Scientist: A lone methionine sits among the mostly acidic and polar residues of this site on a cyanovirin-N family protein from leotiomyceta. The binder is a nanobody, numbered sequentially along its chain rather than by an antibody scheme.

The target is: MTFYHTAEDIHIDDGHVLKARLQKADGEWEDAEIDLNNHIGNDNGNFVWDGENFSESAEDIHFALEGDGDVPVLRATLMDVEGNGQARDLNLGERISNQDGSFCYGEHSHSGID

The starting nanobody is: QVKLEESGGGSVQAGGSLRLSCAASGHTLSIHPTGWFRQVPGKEREGVARISGSGRYTWYADSVRDRFTISQDNAKNTVYLQMNSLKLEDTAIYYCTLLGVRDRSSSKLVNVWGQGTQVTVSS

Colleague: Every structure and outcome here is a computed prediction, with no experimental measurement behind it. The starting nanobody has no reliably predicted placement on the target. Each mutant is made from, and compared with, the best design so far, which we call the incumbent.

Scientist: What does Val101Arg, in the binder's CDR3 loop, do to the strength of the complex?

Colleague: It strengthens it, by prediction, and this mutant becomes the incumbent. The nanobody now takes a defined position, with Arg101 forming a salt bridge to the target's helical Glu56. A long, positive side chain plausibly offers this acidic surface an attachment that valine cannot.

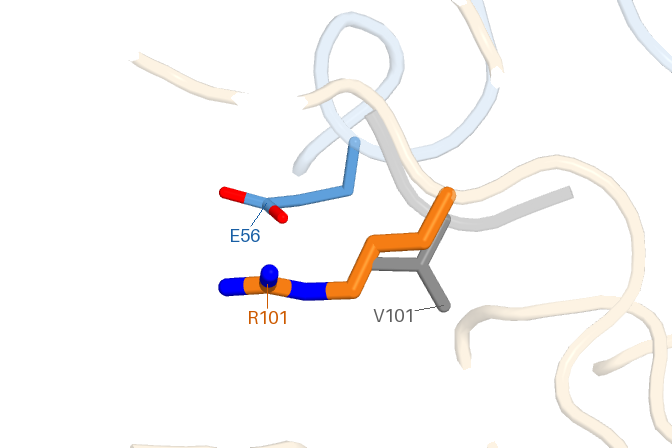
Val101Arg beside target Glu56, with the old side chain gray, the new one orange and target residues blue. Here and below, any dashes link polar atoms that lie close in one sampled model; only those that persist from model to model count as bonds in the text.

Scientist: Judge the Leu109Phe mutant, also in CDR3: does binding to the target drop?

Colleague: Yes, predicted binding drops, so leucine stays. Leu109 rests against target Ser57, Ala58, Glu59 and Met79, with a backbone hydrogen bond to Glu59. With phenylalanine, the binder's placement becomes uncertain. The rigid ring may fit that surface less well than a branched side chain.

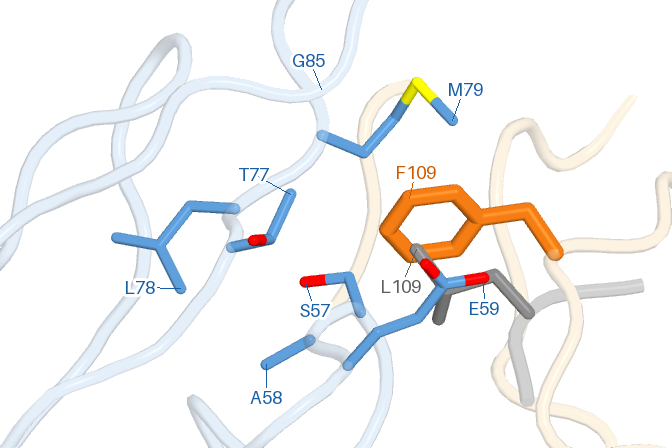
Leu109Phe among target residues including Ser57, Ala58, Glu59 and Met79.

Scientist: Does binding rise after Val110Tyr, next door?

Colleague: No, it is predicted to fall sharply, and we keep valine. Val110 has no consistent contact with the target, yet the mutant lacks a dependable binding position. The contacts don't explain the loss.

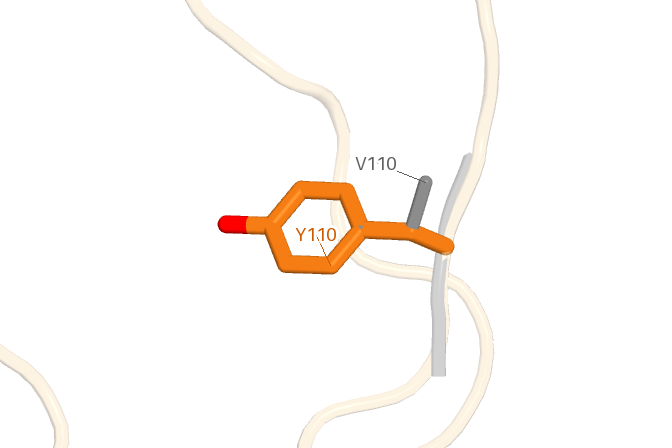
Val110Tyr laid onto the earlier design's pose, with no target residue near enough to draw.

Scientist: What does Arg50Asn, in CDR2, do to the interaction?

Colleague: It tightens the modelled interaction greatly and is carried forward. Arg50 hydrogen-bonds to the backbone of target Glu82, whereas Asn50 bonds to that of Val81. The binder's Trp59 also settles against target Val81 and Glu82, while its Arg102 stops packing against target Ser55. The shorter amide may let the surfaces sit closer around this target loop.

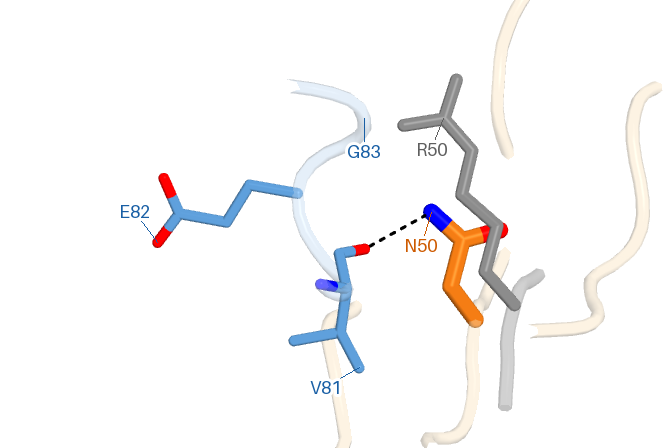
Arg50Asn beside target Val81, Glu82 and Gly83.

Scientist: Take one swap in each CDR: Pro33Thr, Arg56Ile and Gly100Leu. What do they do to the strength of the complex?

Colleague: They are predicted to strengthen it, and all three join the incumbent. Pro33 lies against target Met79, while Thr33 meets Val81. Gly100 only grazes target Glu56, Ser57 and Met79, but Leu100 packs against Met79 and Gly83. Ile56 gives up arginine's salt bridge to target Asp43 and finds no steady partner.

Elsewhere, the binder's Arg102 gains hydrogen bonds to the target backbone at Ser55 and Ala58. Its His27 and His32 lose their packing against target Glu56, as does its Trp59 against target Val81. Better nonpolar coverage may outweigh these losses, but this mutant alone cannot apportion the credit.

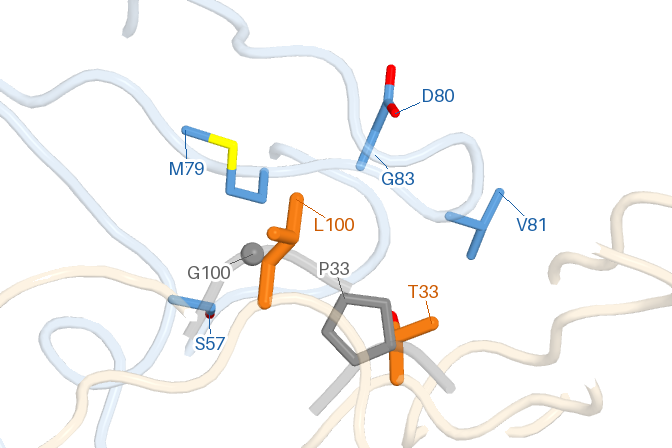
Gly100Leu and Pro33Thr with target Ser57, Met79, Asp80, Val81 and Gly83.

Scientist: Judge Thr33Phe in CDR1 with Ser52Ala and Tyr57Arg in CDR2: does binding drop?

Colleague: Yes, computed binding drops steeply, and the incumbent stands. There, Thr33 touches target Val81, Ser52 hydrogen-bonds to target Asp43, and Tyr57 lies across target Asp43, Asn44 and Val81. The mutant has no trustworthy placement. Alanine cannot make serine's side-chain hydrogen bond, but any of the swaps could contribute.

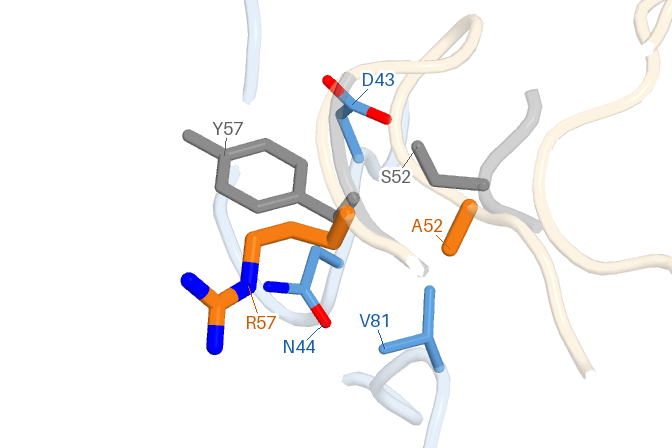
Tyr57Arg and Ser52Ala laid onto the earlier pose, near target Asp43, Asn44 and Val81.

Scientist: Does binding rise after Ile51Ala in CDR2, plus Arg104Leu and Leu109Phe in CDR3?

Colleague: No, the prediction is a large fall, so none is kept. In the incumbent, Ile51 just brushes target Val81, Arg104 has no lasting contact, and Leu109 sits against target Ser57, Glu59 and Met79. No clear complex emerges for the mutant. Leu109Phe is a suspect because it hurts alone, though the others may add to the damage.

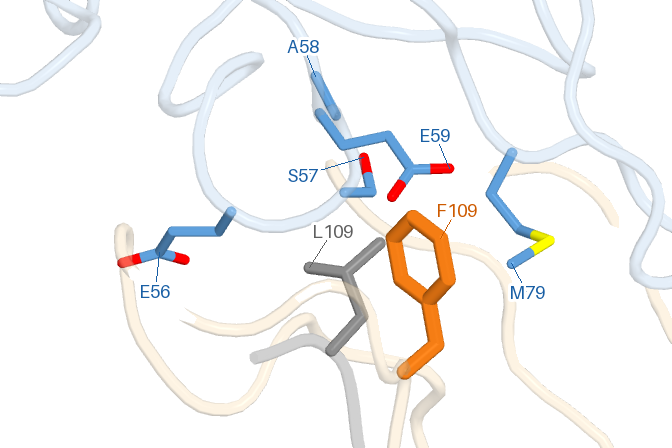
Leu109Phe with target Glu56, Ser57, Ala58, Glu59 and Met79.

Scientist: Say what Leu100His, in CDR3, does to the interaction.

Colleague: It loosens the predicted interaction, so Leu100 remains. Histidine still meets target Met79 but loses leucine's contact with Gly83, and the binder's Trp59 returning to target Val81 does not compensate. A polar ring probably covers this patch less well than an aliphatic chain.

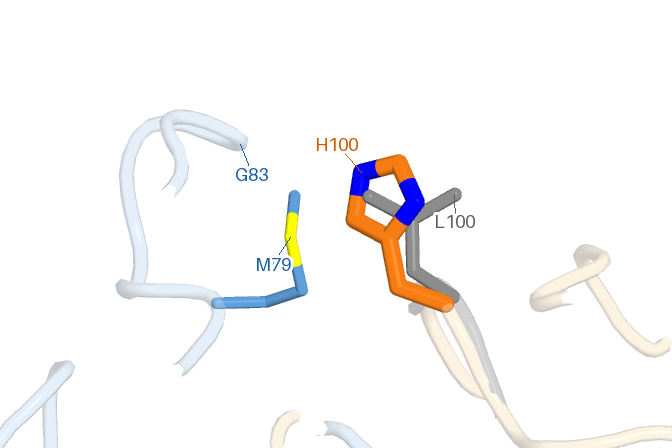
Leu100His beside target Met79 and Gly83.

Scientist: What does Leu109Met do to the strength of the complex?

Colleague: It weakens the modelled complex greatly and is set aside. Leucine's packing against target Ser57, Glu59 and Met79 disappears, and methionine holds no steady contact in its place. Both are hydrophobic, which suggests that leucine's branched shape matters too.

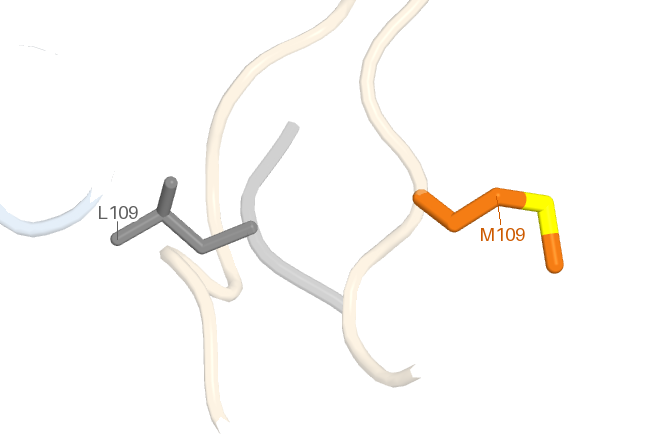
Leu109Met with the old binder laid onto the new pose, and no target residue near enough to draw.

Scientist: Judge the CDR3 mutant with Arg101Ala, Arg102Tyr and Leu109Phe: does binding drop?

Colleague: Yes, it is expected to drop heavily, leaving the incumbent unchanged. Arg101 by now only skims target Glu56. Arg102, however, packs against that glutamate, shares a backbone-to-backbone hydrogen bond with it, and bonds to the target backbone at Ser55 and Ala58. The mutant cannot be placed reliably. Tyrosine is unlikely to reproduce that network, but Leu109 is gone too, so the causes are entangled.

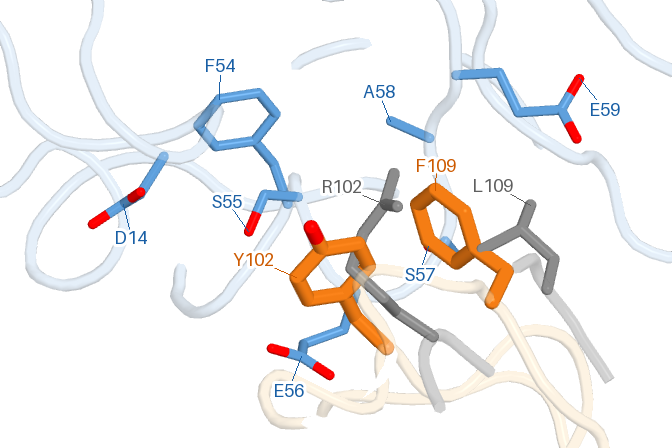
Arg102Tyr and Leu109Phe laid onto the earlier pose, near target Asp14 and Phe54 through Glu59.

Scientist: Does binding rise after Tyr57Lys?

Colleague: No, predicted binding falls a long way, and tyrosine stays. Its ring spans target Asp43, Asn44 and Val81, whereas lysine leaves the binder without a settled position. A broad aromatic face seems more useful here than a positive charge, even beside an aspartate.

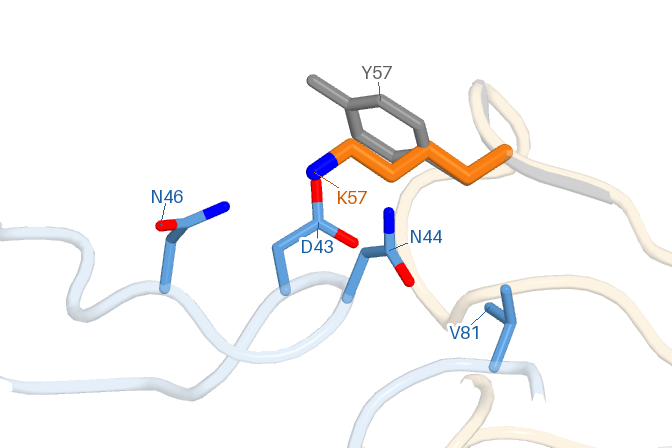
Tyr57Lys laid onto the earlier pose, near target Asp43, Asn44, Asn46 and Val81.

Scientist: What do Thr33Ser, Tyr57Arg and the CDR3 swap Leu99Asp do to the interaction?

Colleague: They loosen it severely in the prediction, and none carries forward. The incumbent's Thr33 and Tyr57 both meet target Val81, and its Leu99 lightly touches the target from Asp80 to Gly83. The mutant's placement is unresolved. Losing threonine's methyl, losing the ring, or adding negative charge near target Asp80 and Glu82 could each be responsible.

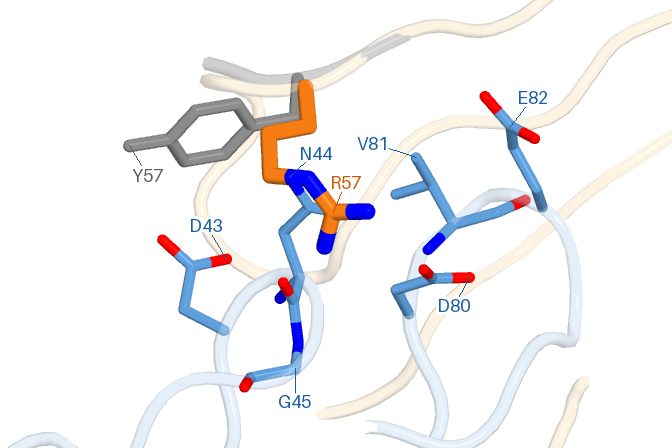
Tyr57Arg laid onto the earlier pose, near target Asp43 through Gly45 and Asp80 through Glu82.

Scientist: What does Gly53Asp, in CDR2, do to the strength of the complex?

Colleague: It is predicted to weaken it greatly, so glycine is retained. Gly53 grazes target Asp43, and aspartate makes only glancing contact with Asn42 and Asp43. The binder's Ile31 loses its packing against target Asn53, although its Trp59 gains target Val81. Repulsion between neighboring carboxylates is a plausible cause, as is the loss of glycine's backbone freedom.

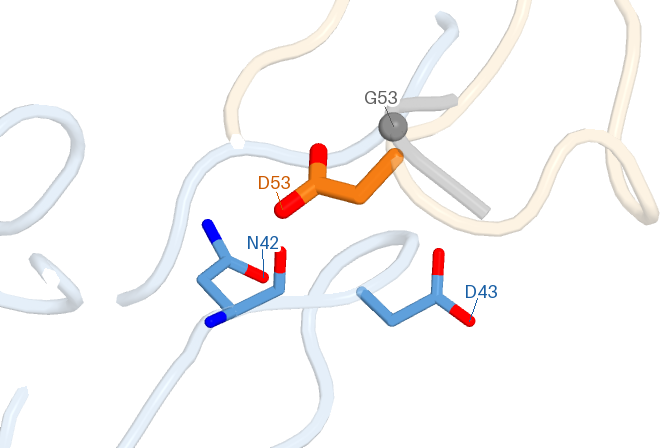
Gly53Asp beside target Asn42 and Asp43.

Scientist: Judge Asn50Arg, Tyr57Arg and Arg104Ser together: does binding drop?

Colleague: Yes, modelled binding drops sharply, and the incumbent holds. Arg104 has no regular partner to lose, but the other swaps remove the amide that bonds to target Val81's backbone and the ring that covers Asp43, Asn44 and Val81. No convincing arrangement results. That agrees with the single swaps at binder positions 50 and 57, without showing which matters more.

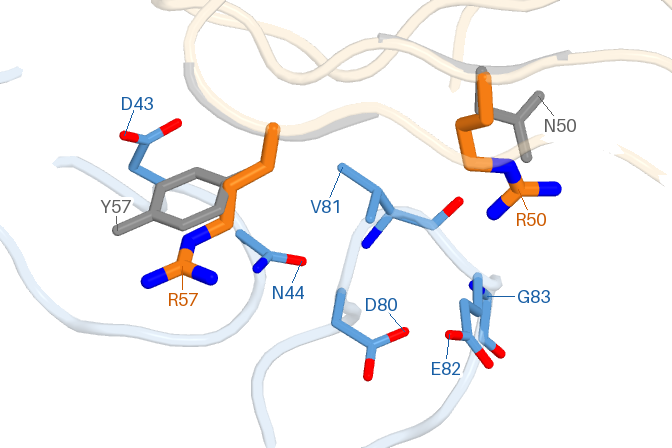
Tyr57Arg and Asn50Arg laid onto the earlier pose, near target Asp43, Asn44 and Asp80 through Gly83.

Scientist: Does binding rise after Leu109Tyr?

Colleague: No, computed binding falls steeply, and we keep leucine. Where leucine nestles against target Ser57, Glu59 and Met79, tyrosine merely brushes Glu59, and the binder shifts. Its Leu100 loses target Met79 and Gly83, and its His32 trades packing against target Ser57 for a hydrogen bond to Glu56. Its Arg101 gains a backbone hydrogen bond with target Glu56 and packing against Glu59. Those gains apparently cannot replace the packing around Met79.

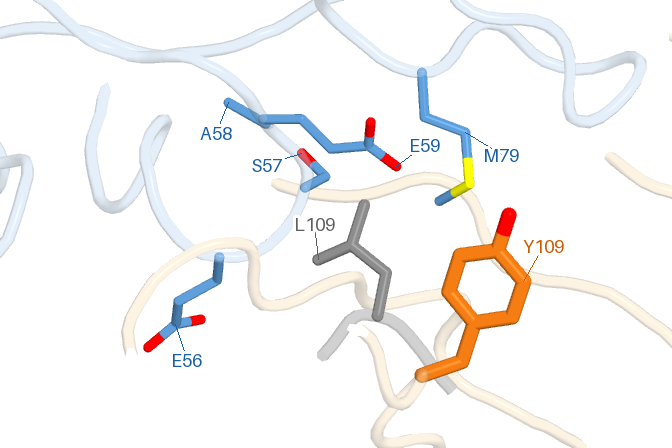
Leu109Tyr with target Glu56 through Glu59 and Met79.

Scientist: Say what Asn50Thr, Tyr57Arg and Leu109Phe together do to the interaction.

Colleague: They loosen the predicted interaction greatly, so the incumbent stays. They replace Asn50, which bonds to target Val81's backbone, along with the ring over target Asp43, Asn44 and Val81 and the leucine against target Ser57, Glu59 and Met79. Where the mutant sits is uncertain, and with three contact points altered at once, no single swap can take the blame.

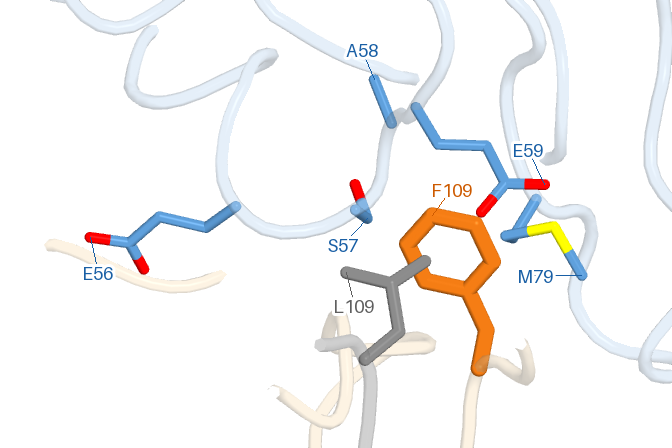
Leu109Phe beside target Glu56 through Glu59 and Met79.

Scientist: What does Arg101Lys do to the strength of the complex?

Colleague: Nothing notable; predicted binding stays about level, and the incumbent keeps arginine. Lysine forms a salt bridge with target Glu56, which arginine hardly touches at this stage. Either long, positive side chain seems to suit this position, and the bridge may add little once the surrounding contacts hold the binder in place.

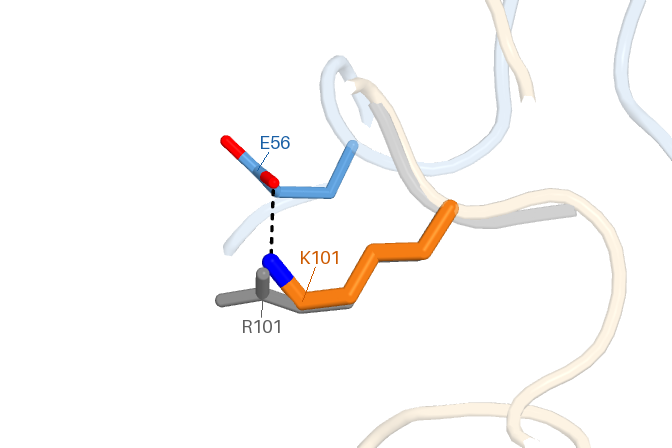
Arg101Lys beside target Glu56.

Scientist: Judge Thr33Pro, which restores the starting residue in CDR1: does binding drop?

Colleague: Yes, predicted binding drops sharply, and threonine stays. Thr33 packs against target Val81, which proline only grazes. The binder's Leu100 also loses target Met79, while its His32 regains contact with target Glu56. This isolates Thr33 as important in the incumbent, perhaps because it both fits against Val81 and helps seat Leu100.

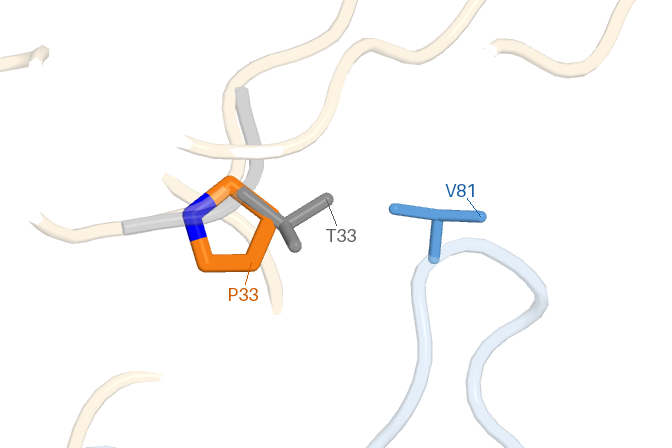
Thr33Pro beside target Val81.

Scientist: Which design comes out best overall?

Colleague: The one carrying Pro33Thr, Arg50Asn, Arg56Ile, Gly100Leu and Val101Arg. It is predicted to bind far better than the starting nanobody, with a confidently modelled interface.

Its sequence is: QVKLEESGGGSVQAGGSLRLSCAASGHTLSIHTTGWFRQVPGKEREGVANISGSGIYTWYADSVRDRFTISQDNAKNTVYLQMNSLKLEDTAIYYCTLLLRRDRSSSKLVNVWGQGTQVTVSS

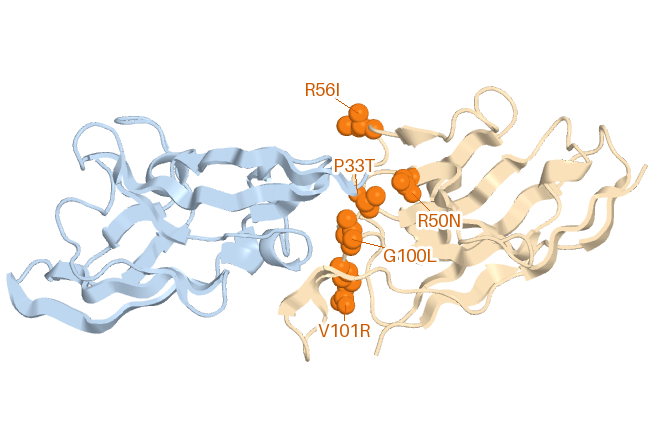
The whole final complex, with the target pale blue, the binder pale orange and the side chains that differ from the start as orange spheres.

Scientist: So what does this target want from a binder?

Colleague: The predictions favor closely fitted packing around target Met79 and Val81. Met79 is best served by branched aliphatic side chains, the binder's Leu100 and Leu109. Val81 takes a compact Thr33, an aromatic Tyr57 and a short amide, Asn50, that bonds to its backbone.

Around that core, the binder's Ser52 and Ser54 hydrogen-bond to target Asp43, and its Arg102 bonds to the target backbone at Ser55, Glu56 and Ala58. Its Ile31 rests on target Glu52 and Asn53, its His32 on Ser57, and its Trp59 on Glu82, though no single swap tests these outer residues. Binder position 101 accepts arginine or lysine.

The predictions argue against aromatic rings or methionine at binder position 109, histidine at 100, proline at 33, aspartate at 53 and tyrosine at 110. Acidic as the target is, they also disfavor positive charge at 50 and 57, where fit appears to matter more.